Side-chain replacements in a minibinder for a molybdenum transporter protein

The target is the ATP-binding protein of a molybdenum ABC transporter, or possibly one domain of it, and the binder is an 80-residue protein with three helices. All structures and effects described here are computed predictions, and real binding may differ.

Target sequence: MLDIDLQLQRGTFERRIRIHDDARVVALVGPSGAGKTTVLNAIAGLVRPHAGHIRIDGRCLFDAGQGIDLPTHKRRIGYVFQDARLFPHLDVRGNLRYGRHARGTAPFGFDDVVGLLGIAPLLQRRPRNLSGGEAQRVAIGRALLAQPAILLFDEPLSALDQARREELIPYLQRVRDEIRLPMLYVSHNPDEVQRIADSVHVLD

Starting binder sequence: MSEAEYMEEKYQKDLKKLKRLIDKFEKNLKKGNLKKAGETSDKIFETIHVLFLLVFGGNPKFLKLVIRFKKLDAIYEERQ

The two are predicted to dock like this:
Amino acid sequence: MLDIDLQLQRGTFERRIRIHDDARVVALVGPSGAGKTTVLNAIAGLVRPHAGHIRIDGRCLFDAGQGIDLPTHKRRIGYVFQDARLFPHLDVRGNLRYGRHARGTAPFGFDDVVGLLGIAPLLQRRPRNLSGGEAQRVAIGRALLAQPAILLFDEPLSALDQARREELIPYLQRVRDEIRLPMLYVSHNPDEVQRIADSVHVLD
Amino acid sequence: MSEAEYMEEKYQKDLKKLKRLIDKFEKNLKKGNLKKAGETSDKIFETIHVLFLLVFGGNPKFLKLVIRFKKLDAIYEERQ
């Protein structure tokens, strides 16, 4: 359940963005400069909105009226970028495990994520030896292993050629179907939006 | 200030914070103060998480700090 109402203001740029949607995967679409990435950054706590609120599944991340502004590390964000942003000095296993893992029982573990994303044959490779699609699968796996409350995707397929995009879309569909987290998916491509998202929100 | 300028300023501040925390972690390890080392390690992981979200590509300074921390963290884990 996304409950987002943001006033964004930077210099002459001013925008109000409202997203109230209980679909599991919400696509965010619109022209370049409409504020799509700014919405993701506001949810992640990387940019402070001028006013409004952000609630994800009833959990309040930001509310200007109530003085609530959770620091980024407390927001439980899994963020998948257009570039995979893998640590080049670590192999795939190291990238998946770079942080501290939660103790006790987690809803999905390392082997679950590795199996879901087809990463097992990649575990000992370095990022430079991965295709773009393979690197993105590792990035998604890393985001999931942080045990997020929401997944944010910022143009995750846009740097890939058509063949790599066709290979990756089924994995995104598996994440949607099996992990069951809220997802906010930014893309300019209608075909991938149709194949991945449950709902579409247009920024004009 | 543009969003890009804001993000860069925040990034530079958090890089300085990360270096200071790693220096403190190393100092506490050398003194054998594992309680303070553990508390500092937790803050380092939190700071790396934020910097990771802010980095738009492989920044050499950030990567050097991550490599340095992971080496020290391995020593810390052996002494637990």
């Amino acid at each position: 359940m996304l409950d987002i109402d943001l006033q964004l203001q930077r210099g002459t740029f001013e925008r109000r963005i409202r997203i109230h949607d209980d679909a599991r995967v919400v696509a965010l679409v619109g022209p370049s400069g409409a504020g799509k990435t700014t919405v993701l950054n506001a949810i992640a706590g990387l940019v402070r909105p001028h006013a409004g609120h952000i609630r994800i599944d009833g959990r309040c991340l930001f509310d200007a009226g109530q003085g609530i502004d959770l620091p980024t590390h407390k927001r439980r964000i899994g963020y998948v970028f257009q570039d995979a942003r893998l640590f080049p000095h670590l192999d795939v296993r190291g990238n998946l495990r770079y942080g501290r893992h939660a103790r006790g029982t987690a809803p999905f573990g390392f082997d679950d994520v590795v199996g879901l994303l087809g990463i097992a044959p990649l575990l000992q490779r370095r990022p430079r030896n991965l295709s773009g699609g393979e690197a993105q699968r590792v990035a998604i796996g890393r985001a999931l292993l942080a045990q997020p409350a929401i997944l944010l995707f910022d143009e995750p397929l846009s740097a890939l050629d058509q063949a790599r995009r066709e290979e990756l879309i089924p994995y995104l569909q598996r994440v949607r179907d099996e992990i069951r987290l809220p997802m906010l998916y930014v893309s300019h491509n209608p075909d991938e939006v149709q194949r991945i998202a449950d709902s579409v929100h247009v920024l004009d | 200030m543009s969003e890009a300028e804001y993000m860069e300023e925040k990034y530079q501040k958090d890089l300085k914070k990360l270096k200071r925390l790693i220096d403190k972690f190393e100092k506490n390890l050398k003194k054998g103060n594992l309680k303070k080392a553990g508390e500092t390690s937790d803050k380092i992981f939190e700071t790396i998480h934020v910097l990771f979200l802010l980095v738009f590509g492989g920044n050499p300074k950030f990567l050097k700090l991550v490599i340095r921390f992971k080496k020290l963290d391995a020593i810390y884990e052996e002494r637990q």

The binder's first helix places Glu3 against target Thr38 and Asn41, and Met7 against target Leu46. Its second helix sets Phe52 and Leu53 around target Phe81, while Asp42 forms a salt bridge with target Arg100. Its third helix lies along the target loop carrying Phe87 and His89, with Lys70 hydrogen-bonded to the backbone of target Tyr98. Each design below is made from, and compared with, the best design so far.

Assume F52V + V66L is introduced. Is binding to the target predicted to drop?

Result: No, it is predicted to stay about level. Binder Phe52 rests against target Phe81, Arg85 and Arg142, whereas the smaller valine meets Phe87 and Tyr98. On the third helix, binder position 66 moves from target His89 to Phe87. The packing seems rearranged without net gain, and the starting design stays.

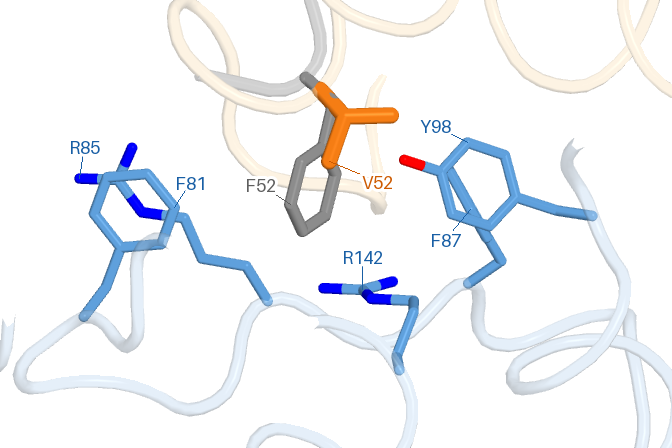
F52V is shown with the old side chain in gray, the new one in orange, and target Phe81, Arg85, Phe87, Tyr98 and Arg142 in blue. Dashes in these pictures mark polar contacts in a single prediction; the discussion ignores those that don't recur across predictions.

Could F52L give the binder a tighter hold on the target?

Result: Yes, a tighter hold is predicted. Leucine trades the phenylalanine's contacts for packing against target Phe87 and a backbone hydrogen bond to target Arg85. Binder Glu3 and Tyr6 also gain contact with target Arg10 and Val47, respectively. A nonpolar side chain smaller than the ring may let the helix settle better. F52L is carried forward.

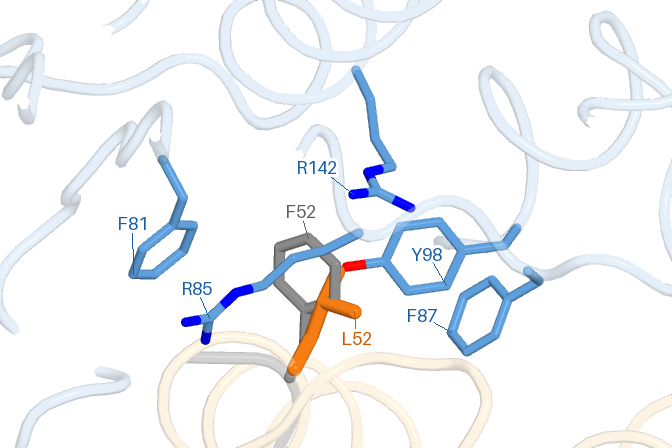
F52L is shown among target Phe81, Arg85, Phe87, Tyr98 and Arg142.

Does E46N disrupt the binder's association with the target?

Result: Yes, association is predicted to weaken. Glu46, on the binder's second helix, both touches and hydrogen-bonds to target His73. The shorter, neutral asparagine keeps the contact but loses the bond, which apparently outweighs a new contact between binder Phe56 and target Asp83.

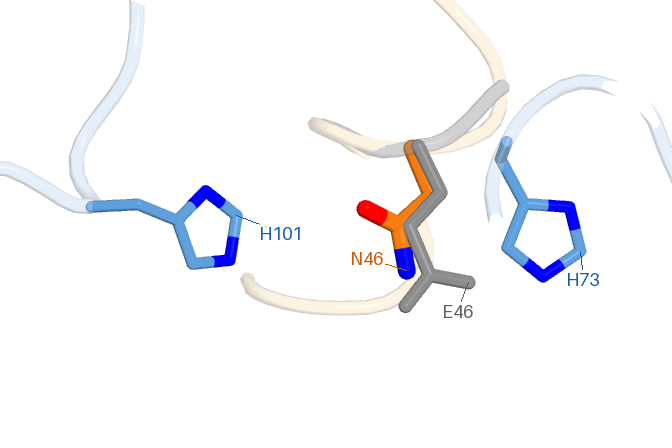
E46N is shown near target His73 and His101.

If we swap in D42Y + H49W, does the binder hold on any differently?

Result: Yes, its predicted hold is far weaker. On the second helix, binder Asp42 pairs with target Arg100, and binder His49 grazes target Ile77 and Tyr98. Neither new residue can be placed reliably. Lost charge, added bulk or both could be responsible.

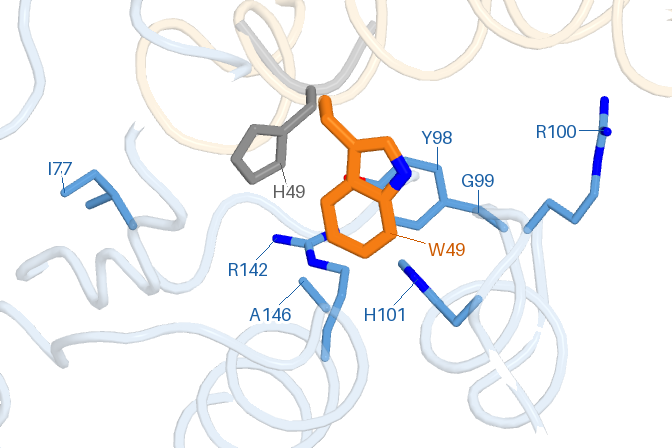
H49W, laid onto the earlier design's pose, is shown near target Ile77, Tyr98, Arg100 and Arg142.

Assume E46S is introduced. Is binding predicted to drop?

Result: Yes, it is predicted to drop. Serine still touches target His73 but lacks the glutamate's hydrogen bond, and the binder's first helix gains some packing while losing its contact with target Arg10. Together with the asparagine result, this suggests that glutamate's reach or charge matters.

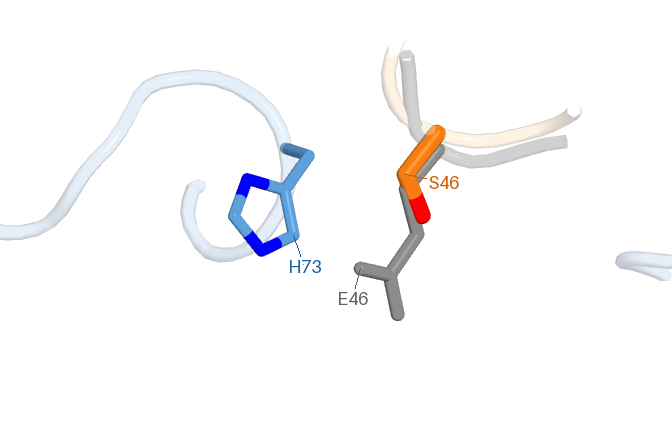
E46S is shown beside target His73.

Could D42W + H49Y tighten the binder's hold?

Result: No, a far looser hold is expected. Aromatic rings again replace the aspartate that pairs with target Arg100 and the histidine near target Ile77, and their placement is uncertain. Tryptophan cannot form the salt bridge, but neither replacement can be blamed alone.

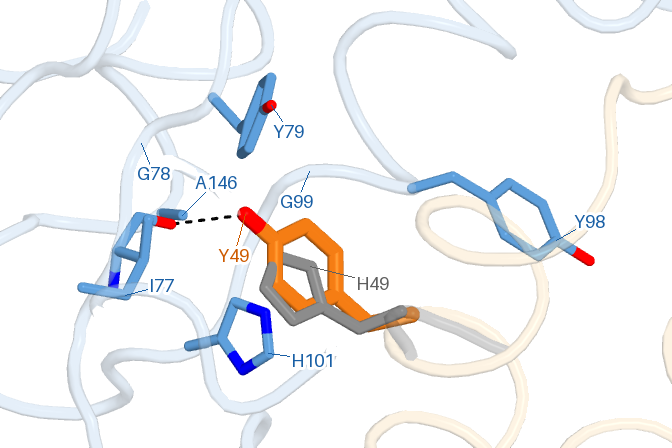
H49Y is shown near target Ile77, Tyr79, Tyr98 and Ala146.

Does E77F disrupt association with the target?

Result: Yes, the modelled association weakens. Glu77, late in the binder's third helix, only brushes target Arg100, and the phenylalanine has no dependable position. The contacts do not explain the loss, though a nonpolar ring may be ill suited to this charged edge.

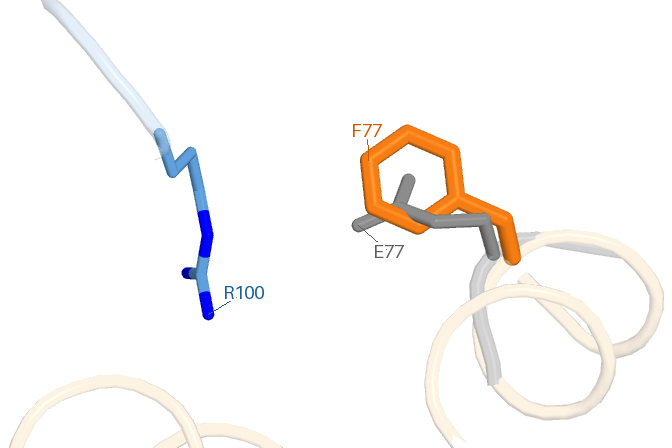
E77F, laid onto the earlier design's pose, is shown with target Arg100.

If we swap in L53W, does the binder hold on any differently?

Result: Yes, it is predicted to hold less well. Binder Leu53 sits against target Leu46, Tyr79 and Phe81. Tryptophan keeps these partners and adds Ala44, Thr72 and Ile77, while binder Asp73 gains a salt bridge to target Arg100. The extra contacts leave the decline unexplained, but the large ring may crowd the site.

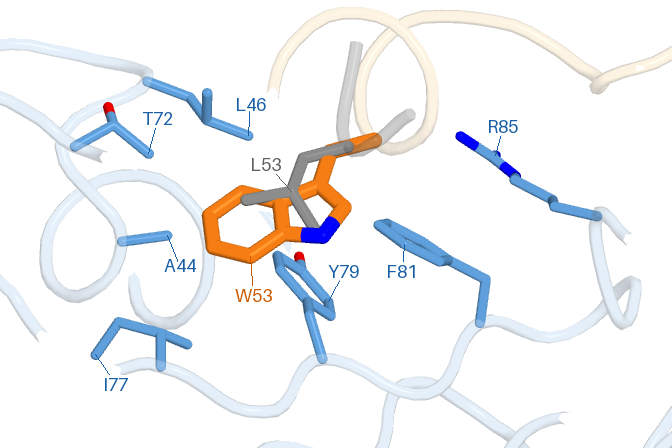
L53W is shown among target Ala44, Leu46, Thr72, Ile77, Tyr79 and Phe81.

Assume M7W is introduced. Is binding predicted to fall?

Result: Yes, it is predicted to fall sharply. Met7, on the binder's first helix, lies against target Leu46 and Val47, whereas the tryptophan's placement is unresolved. A flexible chain probably follows this nonpolar surface better than a broad, rigid ring.

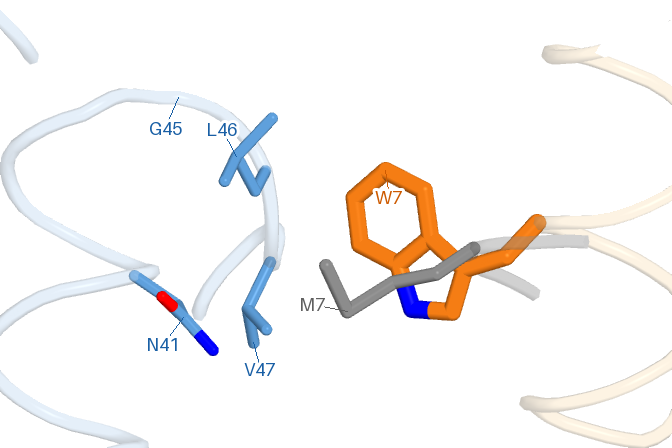
M7W is shown beside target Asn41, Gly45, Leu46 and Val47.

Could G38Y give the binder a tighter hold?

Result: No, the computed hold is looser. Gly38, on the binder's second helix, sits just within reach of target Arg100, and tyrosine finds no consistent partner. It seems to add bulk without useful packing, although the contacts reveal no clear cause.

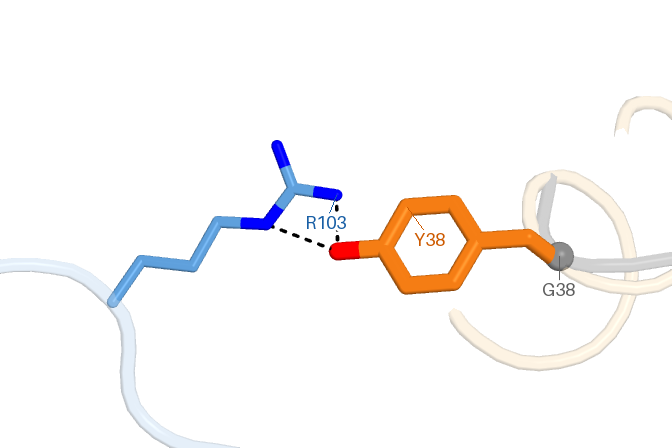
G38Y is shown with target Arg103.

Does V50N disrupt the binder's association with the target?

Result: Yes, weaker association is predicted. Val50, on the binder's second helix, rests on target Thr72 and His73, and where the asparagine would sit is unclear. A polar amide is costly to withdraw from water, which may make it a poor substitute here.

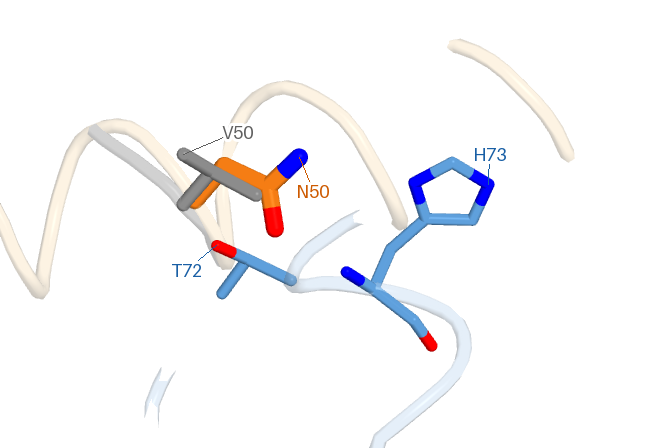
V50N is shown beside target Thr72 and His73.

If we swap in K70D, does the binder hold on any differently?

Result: Yes, it is predicted to hold on far better. Binder Lys70 bonds to the backbone of target Tyr98, whereas aspartate hydrogen-bonds to both His89 and Tyr98. Binder Tyr6, Lys10 and Ile48 gain packing, although binder Ser41 loses its bond to target Arg100. A short acid plausibly suits these hydrogen-bond donors, and the arginine-rich surroundings, better than a long positive chain. K70D is carried forward.

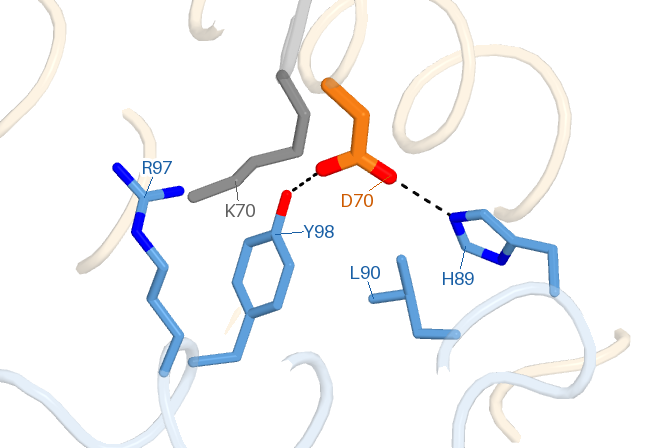
K70D is shown among target His89, Leu90, Arg97 and Tyr98.

Assume Y6Q + I48V is introduced. Is binding predicted to drop?

Result: No, it is predicted to rise. Binder Tyr6 lies across target Leu46, Val47 and Arg48, while glutamine keeps the Val47 contact and hydrogen-bonds to the Arg48 backbone. Binder Val48 retains the isoleucine's partners, target Phe87 and Tyr98, and binder Asp42 gains a salt bridge to target Arg103. The new polar links may help, but the two replacements cannot be judged separately. Both are carried forward.

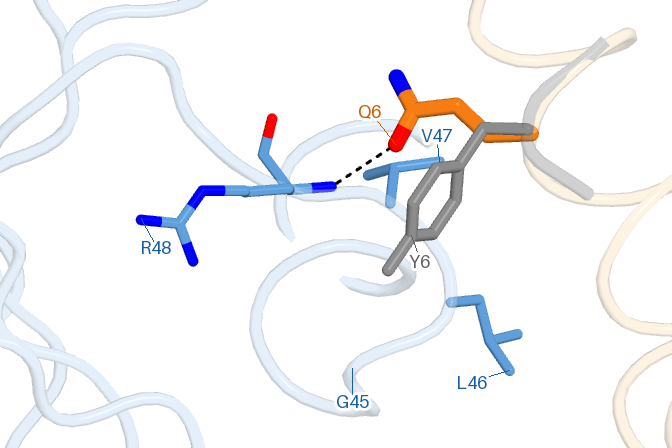
Y6Q is shown along target Gly45, Leu46, Val47 and Arg48.

Could E3T tighten the hold on the target?

Result: No, the predicted hold stays similar. Threonine keeps the contact with target Val47 but gives up the glutamate's hydrogen bonds to target Thr38 and Asn41. Those bonds, near the binder's tip, may be worth little in competition with water. Glu3 stays.

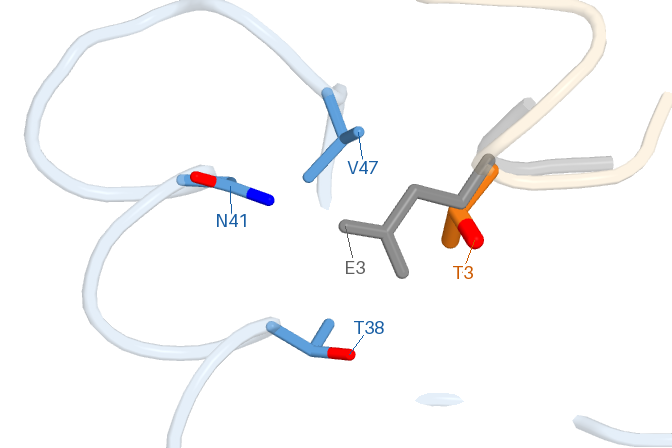
E3T is shown near target Thr38, Asn41 and Val47.

Does V55T disrupt association?

Result: No, association is expected to be about the same. Val55, in the loop after the binder's second helix, skims target Arg85. The similarly shaped threonine makes a backbone hydrogen bond to that residue, with no evident benefit. Val55 stays.

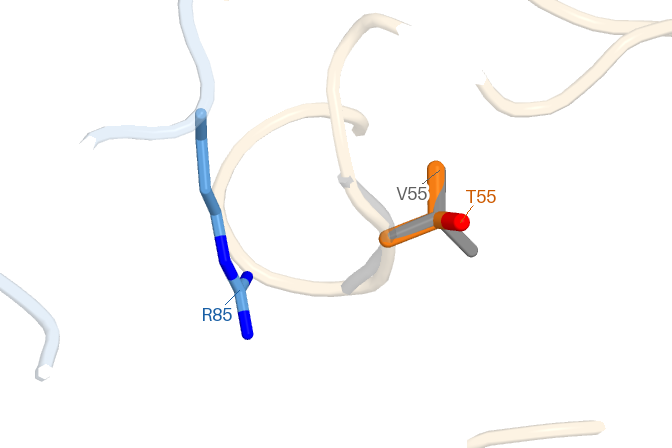
V55T is shown beside target Arg85.

If we swap in L53M, does the binder hold on any differently?

Result: Not really; the modelled hold is much as before. Methionine keeps target Leu46, Tyr79 and Phe81 and reaches Thr72 and Ile77, but the backbone hydrogen bond to target Arg85 disappears. Its flexibility may let it fit where tryptophan fares worse. Leu53 stays.

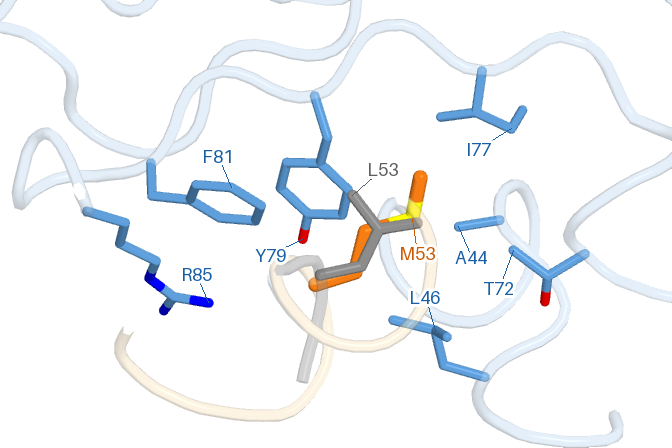
L53M is shown among target Leu46, Thr72, Ile77, Tyr79, Phe81 and Arg85.

Assume L52D is introduced. Is binding predicted to drop?

Result: Yes, a drop is predicted. In the best design so far, binder Leu52 nestles against target Arg85, Phe87 and Arg142. Aspartate keeps the backbone hydrogen bond to Arg85 and forms a salt bridge with Arg142, but loses the packing. The charge pair apparently cannot repay the lost nonpolar contact.

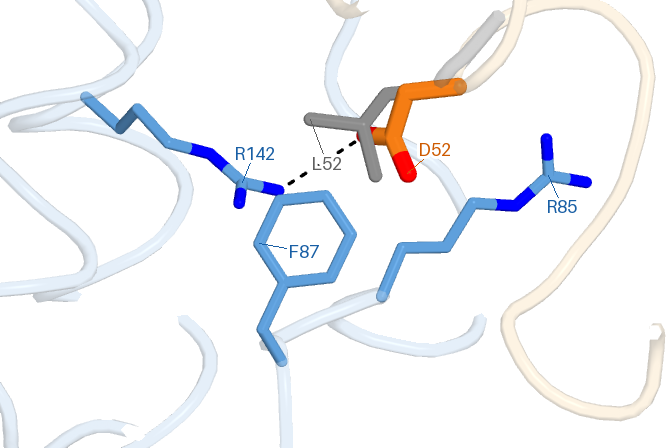
L52D is shown with target Arg85, Phe87 and Arg142.

Could E77Q give the binder a tighter hold?

Result: No, the computed hold stays similar. Binder Glu77 now forms a salt bridge with target Arg97, which glutamine touches only lightly. Given the phenylalanine result, polarity may matter more here than charge. Glu77 stays.

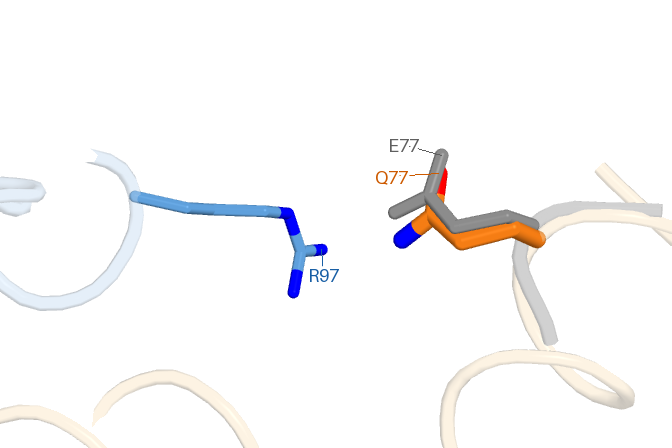
E77Q is shown beside target Arg97.

The best design overall carries Y6Q + I48V + F52L + K70D. It is predicted to bind far better than the starting design, and its interface is modelled with confidence.

Final binder sequence: MSEAEQMEEKYQKDLKKLKRLIDKFEKNLKKGNLKKAGETSDKIFETVHVLLLLVFGGNPKFLKLVIRFDKLDAIYEERQ

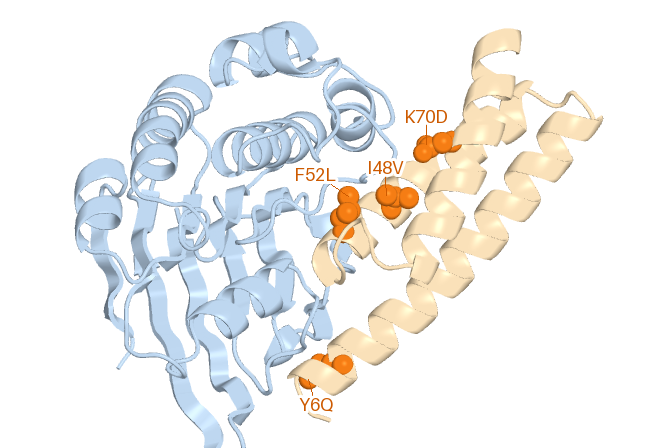
The whole final complex is shown with the target in pale blue, the binder in pale orange and the side chains that differ from the start as orange spheres.

Against this target, the predictions favor medium-sized nonpolar side chains at the center of the interface. Binder Leu52 meets target Arg85, Phe87 and Arg142, and leucine or methionine at binder position 53 covers target Leu46, Tyr79 and Phe81. Binder Val50 and Met7 extend this packing to target Thr72 and Val47, respectively.

Around that center, they favor acids facing the target's donors and positive charges: above all binder Asp70 by target His89 and Tyr98, and also binder Glu46 by target His73. Binder Asp42, facing target Arg100 and Arg103, is supported only jointly with binder His49, as Gln6 is with Val48. Binder positions 3, 55 and 77 tolerate the neutral polar replacements tried.

The predictions argue against large aromatic rings at binder positions 7, 38, 53 and 77, or at 42 and 49 together. They also disfavor shorter neutral side chains at 46, asparagine at 50, and aspartate at 52, even though it gains a salt bridge.